Designing a helical minibinder for a glyoxalase-like enzyme

This site asks a binder to cover small nonpolar side chains and a stretch of strand while accommodating nearby charges of both signs. The target is a catechol 2,3-dioxygenase-like lactoylglutathione lyase family enzyme, and the binder has 84 residues. All structures and binding effects here are computed, and none is measured.

Target sequence: MADDAPPRMRATSVSIGTPRPRQAAAFYAALLGWRVTADDGPGPGEPPEAGWAQVAPPRGETGLTINLEHERHFVAPVWPARPGEPLASQHLDVQVDGDLDAAVAHALACGARLADPQPQGDVRVMLDPDGHPFCLFV

Starting binder: MEEEEERREFLKKEIEIMRKKILKILKDFLEKNPDNTIAKAMADTVENDYDYSQKVESEEELEEILYEFKIQYNVVRDLVKENQ

The two are predicted to dock like this:
């Protein structure tokens, strides 16, 4: 038991499916003040949106990266969830230092939308340009 | 020792060249699109990464930073194309 430890493992990224990886990467980089750190594709004969892009925390900070991966069958999720509609099964939670309303204004300026309804006073549910929900919170 | 220092200075110069190319594109774009928040954020990121790079002593890290500047160059060019 003690001598059969599993291999060491580390989560390094979260991946988000998108019809436009590089545009989505630019959005998240601007939203979070992060860097675009990888851009791969399209390959020969692939459409311009094929491949993926990555954003990472500012230099000197650690954390998971975000991979924006082309999904050719992408369908925008529906939030709040409705039976039979595409589900947003995962989302980012983004902690805001300070003024939540200012963070919402910034997200809107980057191209996000404010979702409806808003369930709590200390959280704002936003939609990214592809319709993925994410939460800003204090 | 001297060879490593020469390589680091070369990489820092290449990063400076890329910074200038990226910032020129962003400046021209922002003159026509002064409220574009993504372009403003890109400019801030380029300046911060440039400042960071000038303090880096690791050749490997400088090569990584230069690669990322080349990626950012492509992202900025795509931004301009999308807004024409």
């Amino acid at each position: 038991m003690a001598d059969d430890a599993p291999p060491r493992m580390r989560a390094t990224s979260v991946s988000i499916g998108t019809p436009r990886p590089r545009q989505a990467a630019a959005f998240y980089a601007a939203l979070l003040g992060w860097r675009v750190t990888a851009d791969d594709g399209p390959g020969p004969g692939e459409p311009p949106e094929a491949g993926w892009a990555q954003v990472a925390p500012p230099r000197g900070e650690t954390g998971l990266t975000i991979n924006l991966e082309h999904e050719r069958h992408f369908v925008a999720p529906v939030w709040p969830a409705r039976p039979g509609e595409p589900l947003a099964s995962q989302h980012l939670d983004v902690q805001v230092d300070g003024d939540l309303d200012a963070a919402v204004a910034h997200a809107l300026a980057c191209g996000a939308r404010l979702a409806d309804p808003q369930p709590q006073g200390d959280v704002r549910v936003m939609l990214d340009p592809d319709g993925h929900p994410f939460c800003l919170f204090v | 020792m001297e060879e490593e220092e020469e390589r680091r200075e070369f990489l820092k110069k290449e990063i400076e060249i890329m910074r200038k190319k990226i910032l020129k594109i962003l400046k021209d774009f922002l003159e026509k699109n002064p409220d574009n928040t993504i372009a403003k954020a890109m400019a801030d990121t380029v300046e911060n990464d440039y400042d960071y790079s000038q303090k880096v002593e690791s050749e490997e890290e400088l090569e990584e930073i230069l690669y990322e500047f080349k990626i950012q160059y492509n992202v900025v060019r795509d931004l301009v194309k999308e807004n024409q």

Initially, the binder's second helix lies against target Ala30, Arg35, Arg59, Ala109 and Cys110. Its third helix follows the target strand from Arg35 to Asp39, also reaching Arg59 and Gln23. Each candidate makes several swaps in the incumbent, the best binder so far.

The first candidate, Y52F, N74K and E82R, is predicted to strengthen binding. Binder Asn74 only grazes target Asp39, whereas the longer, positive lysine forms a salt bridge with it, a plausible source of the gain. Phe52 still rests on target Arg59, and Arg82 keeps contact with target Gln23 but loses the glutamate's hydrogen bond. This becomes the incumbent.

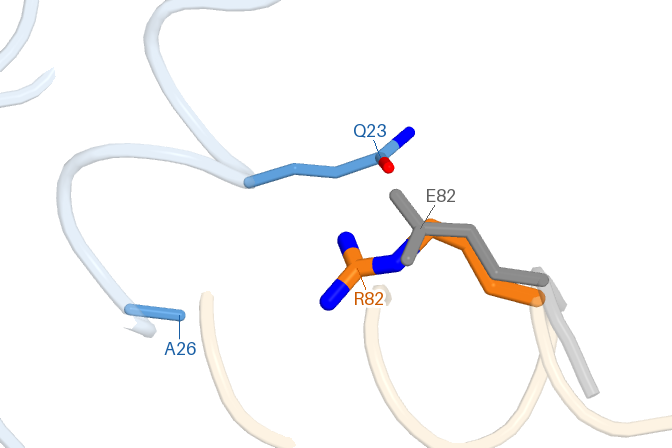
E82R beside target Gln23 and Ala26, with the old side chain gray, the new one orange and target residues blue. In every panel, a dashed line is a polar contact in that particular model; the text follows the consensus of the predictions, so the two can differ.

T45K, F52D, I71V and V75M are expected to hurt badly. No reliable bound arrangement emerges, so explanations are tentative. Lysine replaces a threonine lying against positive target Arg35, aspartate removes the ring against Arg59, and both hydrophobic contacts around Val36 change size. The incumbent stays.

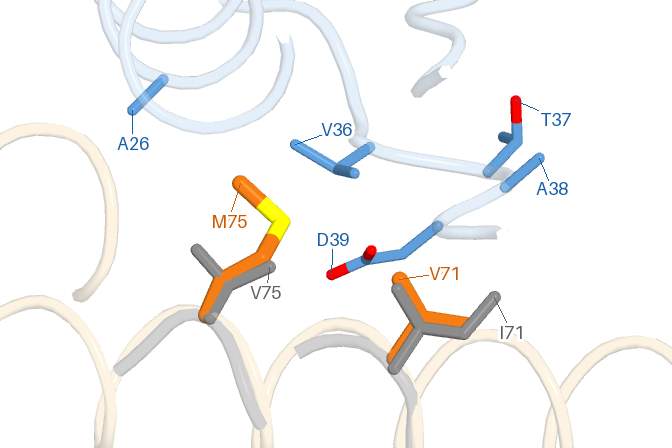
I71V and V75M overlaid on the earlier pose, near target Val36, Thr37 and Ala38.

With E5K, E68D, I71T and R82D, the design is expected to be a much weaker binder and is dropped. Binder position 5 lies outside the interface, Asp68 keeps both salt bridges to target Arg35 and Arg59, and Asp82 hydrogen-bonds to target Gln23. Likelier costs are the more polar threonine against the target strand and the loss of binder Lys74's bridge to Asp39.

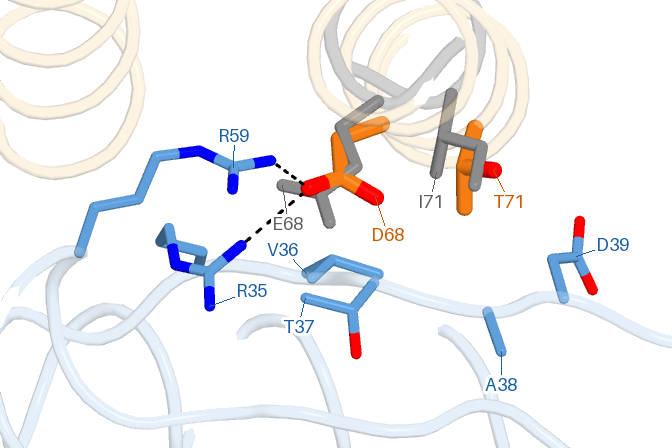
I71T and E68D beside the target strand from Arg35 to Asp39, and Arg59.

E64Q, I71M, Q72F and V75I are predicted to weaken binding sharply, leaving no credible complex to carry forward. Binder positions 64 and 72 previously make only glancing contact. Ile71 and Val75 sit directly on target Val36, so reshaping them while adding a ring nearby may crowd the strand.

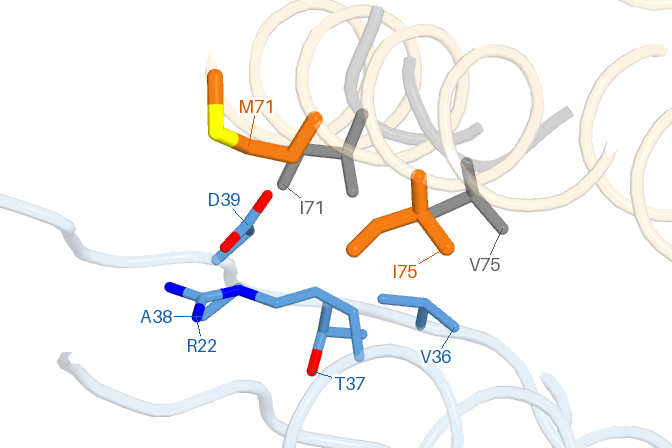
I71M and V75I near target Val36, Thr37, Ala38 and Asp39.

A41V, T45V, E68D and V75A are predicted to improve binding. Val41 puts more nonpolar surface against target Ala30. Val45, similar in shape to threonine but lacking its hydroxyl, extends the contact from target Arg35 to Gly33 and Trp34. The shorter Asp68 leaves target Thr37 but holds both arginines, and Ala75 still meets Val36. Binder Lys74 gains a hydrogen bond to Asp39's backbone, suggesting that the helices seat more snugly. All four swaps are kept.

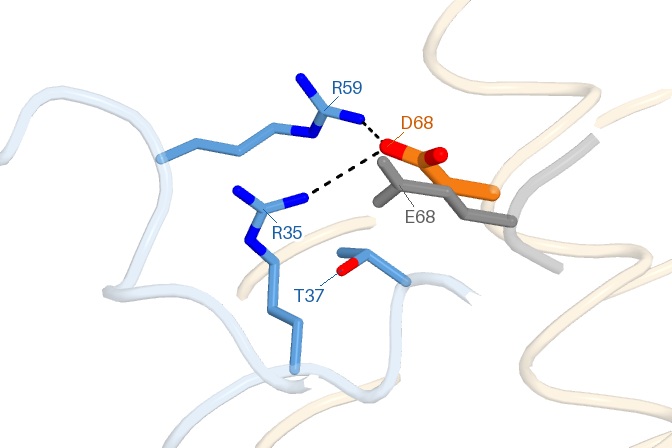
E68D with target Arg35, Thr37 and Arg59.

The combination F52Y, E64Y, I71L and D78R is expected to hurt greatly and is set aside. Arginine could relieve the repulsion between binder Asp78 and target Asp39, yet no dependable pose results. Leucine branches differently from isoleucine and may fit the target strand poorly, though the new tyrosine at 64 could also contribute.

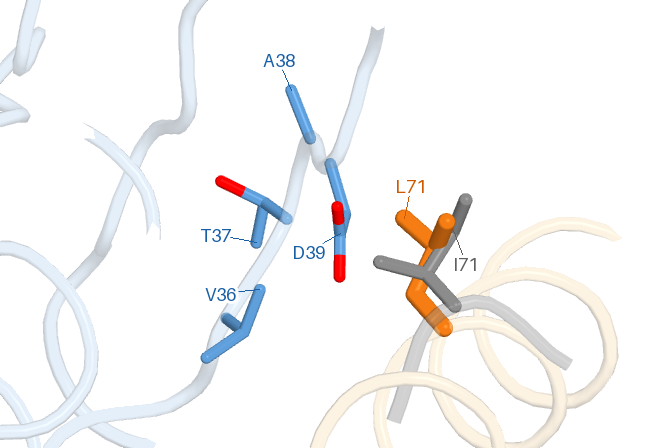
I71L beside target Val36, Thr37, Ala38 and Asp39.

Next come V41F, V45M, D49V and A75R, predicted to impair binding severely. Three compact binder side chains, facing target Ala30, Trp34 and Val36, grow considerably, and an acid beside target Arg35 disappears. Crowding could explain why the model cannot place this candidate, and the incumbent stands.

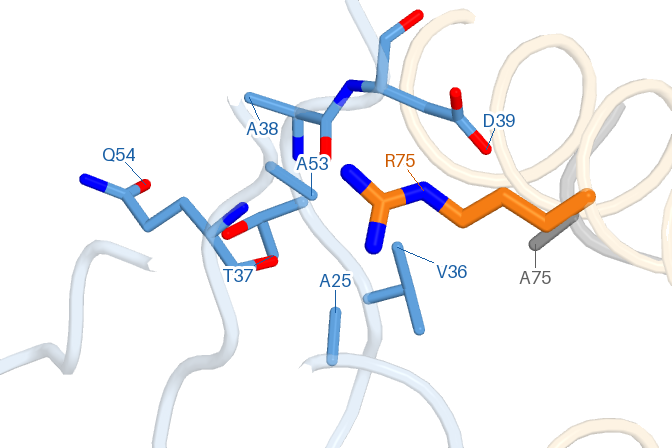
A75R superimposed on the earlier pose, near target Val36 through Asp39.

V45I, D49Y and A75Y are expected to make a far weaker binder. One tyrosine displaces the negative charge beside target Arg35, and another puts a ring where a methyl group meets Val36. Both may be too bulky, and with docking uncertain, the modest enlargement at binder position 45 cannot be judged. None is kept.

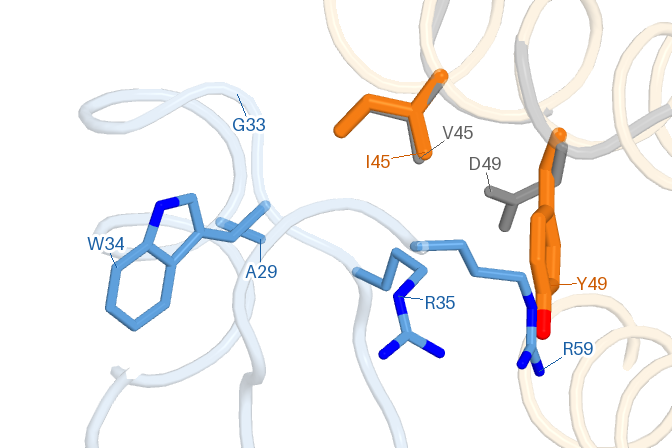
V45I and D49Y on the earlier pose, with target Gly33, Trp34, Arg35 and Arg59.

Swapping in I38R, D49W and E64W is predicted to weaken binding drastically. Binder Ile38 covers target Ala26, Ala30 and Cys110, a nonpolar patch with little to offer a charged arginine. The tryptophans also remove two acids near the target's arginines. No convincing complex forms, and the incumbent remains.

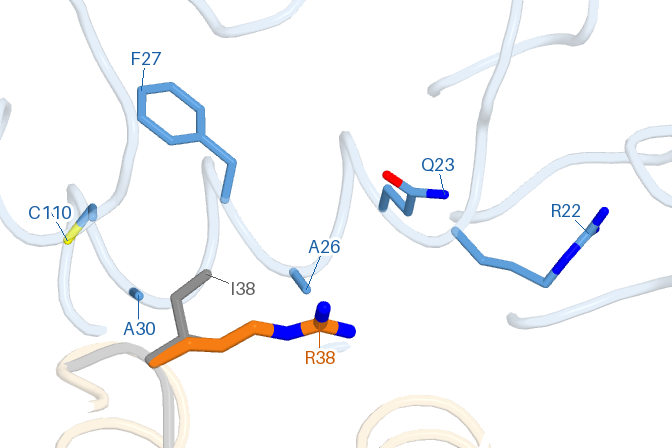
I38R placed on the earlier pose, among target Ala26, Phe27, Ala30 and Cys110.

D49E, F52Y, Q72M and L79Y are expected to help. Binder Asp49 merely rests against target Arg35; glutamate, one carbon longer, forms a salt bridge with it and hydrogen-bonds to Arg59's backbone. Tyr52 adds contact with target Gly60, Tyr79 reaches Ala26 where leucine has no lasting contact, and binder Glu64 now pairs with Arg59. These gains apparently outweigh losses at target Val36, namely binder Gln72's backbone hydrogen bond and Ile71's contact. This candidate takes over as incumbent.

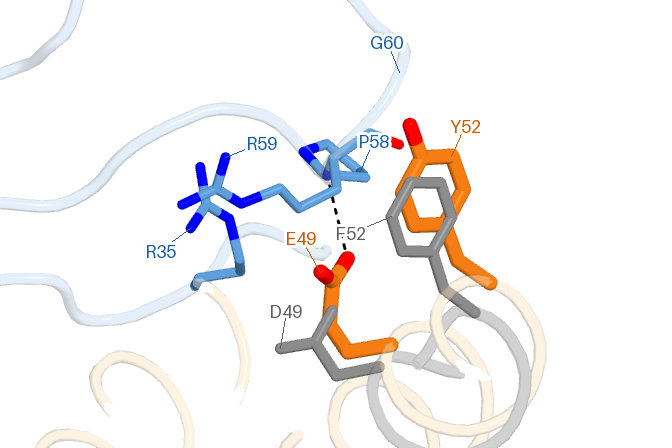
D49E and F52Y with target Arg35, Pro58, Arg59 and Gly60.

For V41L, E49Q, Y52F and I65A, the prediction is severely impaired binding, with no trustworthy pose. Neutral glutamine cannot keep the salt bridge to target Arg35, alanine withdraws surface from Arg59, and leucine may crowd Ala30. Phe52 serves in earlier incumbents, making it a less likely cause. The set is discarded.

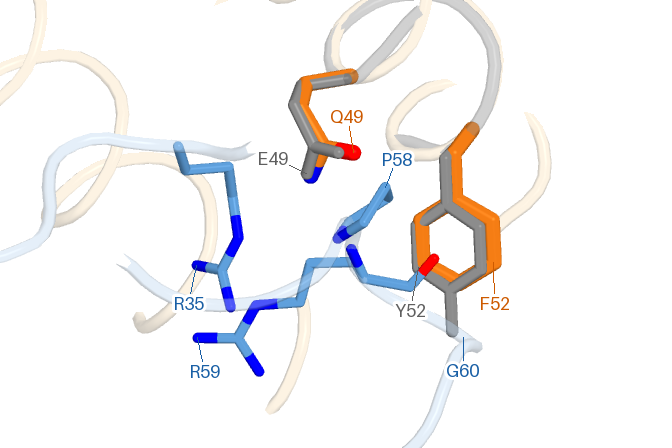
E49Q and Y52F overlaid on the earlier pose, beside target Arg35, Arg59 and Gly60.

V45T, E49L, E64P and K74L are expected to hurt heavily and are not adopted. They remove the binder charges that pair with target Arg35, Arg59 and Asp39 at positions 49, 64 and 74, while proline may distort the third helix. Either could explain the lack of a settled complex.

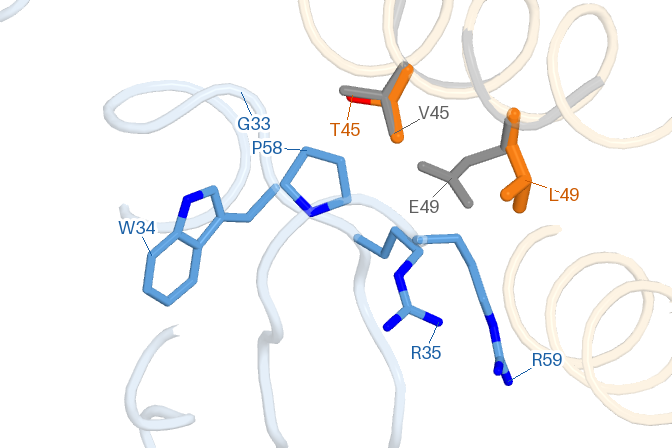
V45T and E49L on the earlier pose, near target Gly33, Trp34, Arg35 and Arg59.

M42L, Y52R, I71Y and R82W are predicted to weaken binding greatly. The binder moves: Tyr71 lies on target Leu108, Ala109 and Gly111, Leu42 meets Leu114, Arg52 only brushes Ala102, and Trp82 has no consistent partner. The original site may accept neither a large ring on its strand nor a positive charge beside Arg59. The incumbent holds.

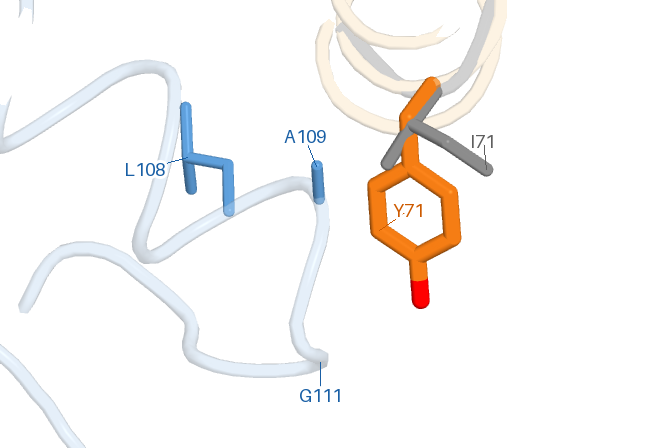
I71Y with the old binder laid onto the new pose, near target Leu108, Ala109 and Gly111.

A much weaker binder is expected from I38M, Y52F, K74R and D78M, which are also dropped. Flexible methionine may cover target Ala26, Ala30 and Cys110 less well than isoleucine, and arginine may miss lysine's geometry at Asp39. These are fairly conservative changes, and without a reliable pose the contacts do not explain so large a loss.

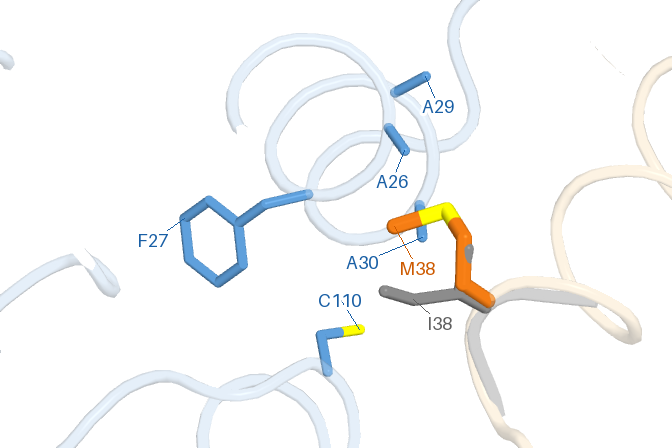
I38M superimposed on the earlier pose, near target Ala26, Ala30 and Cys110.

I38T, E64G, I71G and A75H are predicted to impair binding markedly, and the incumbent is unchanged. Threonine brings a hydroxyl to the target's nonpolar patch, and histidine adds bulk at Val36. The glycines remove the side chains meeting target Arg59, Thr37 and Ala38, and probably loosen the helix. The binder's position is unresolved.

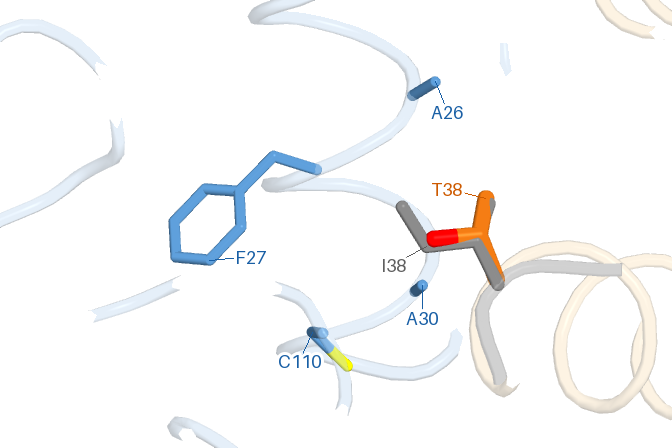
I38T on the earlier pose, with target Ala26, Phe27, Ala30 and Cys110.

T37L, E64R, K74Q and Y79F are expected to hurt substantially, with no clear docking, and are rejected. Arginine turns an attraction to target Arg59 into likely repulsion, and glutamine gives up the charge that pairs with Asp39. The larger leucine at target Ala109 and the ring's lost hydroxyl near Ala26 are harder to judge.

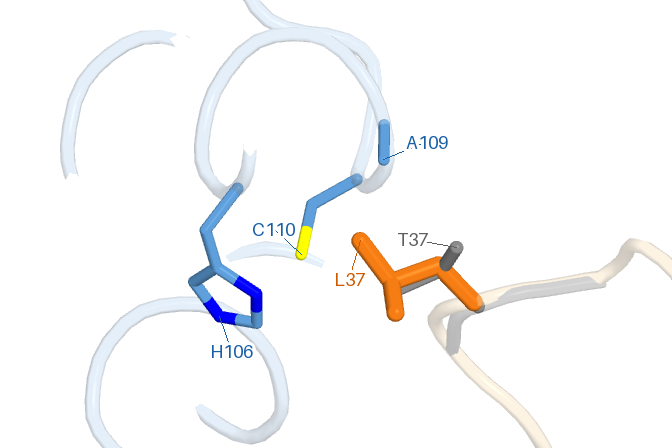
T37L overlaid on the earlier pose, near target His106, Ala109 and Cys110.

The best design is the incumbent formed by D49E, F52Y, Q72M and L79Y. It is predicted to bind far more strongly than the start, with a confidently modelled interface. Relative to the start, it carries A41V, T45V, D49E, E68D, Q72M, N74K, V75A, L79Y and E82R.

Final binder: MEEEEERREFLKKEIEIMRKKILKILKDFLEKNPDNTIAKVMADVVENEYDYSQKVESEEELEEILYDFKIMYKAVRDYVKRNQ

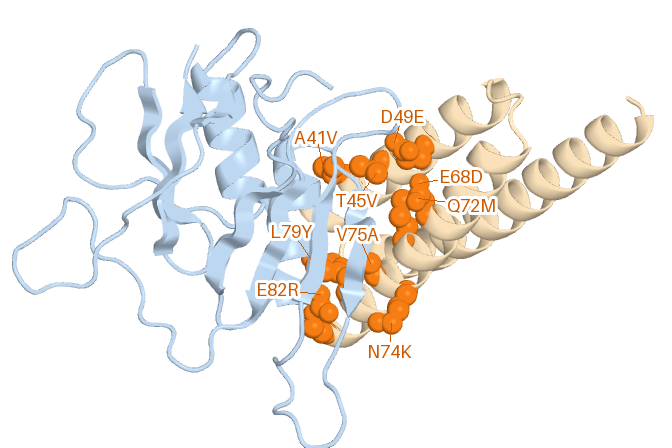
The final complex, with the target pale blue, the binder pale orange and side chains that differ from the start as orange spheres.

The predictions favor closely fitted nonpolar side chains combined with complementary charges, although no swap is tested alone. On the binder, they favor Ile38 over target Ala26, Ala30 and Cys110, valines at 41 and 45 against Ala30 and Gly33 through Arg35, and Ile71 with a small Ala75 along the strand. Around target Arg35 and Arg59, they favor acids at binder positions 49, 64 and 68, supported by Ile65 and an aromatic ring at 52. Binder Lys74 suits target Asp39, and Tyr79 adds cover at Ala26.

The predictions argue against bulk at binder positions 41, 45 and 75, against replacing Ile38 or Ile71, and against removing the paired charges. Like charges remain close between binder Asp78 and target Asp39, and between binder Arg82 and target Arg22; whether relieving them alone would help is open.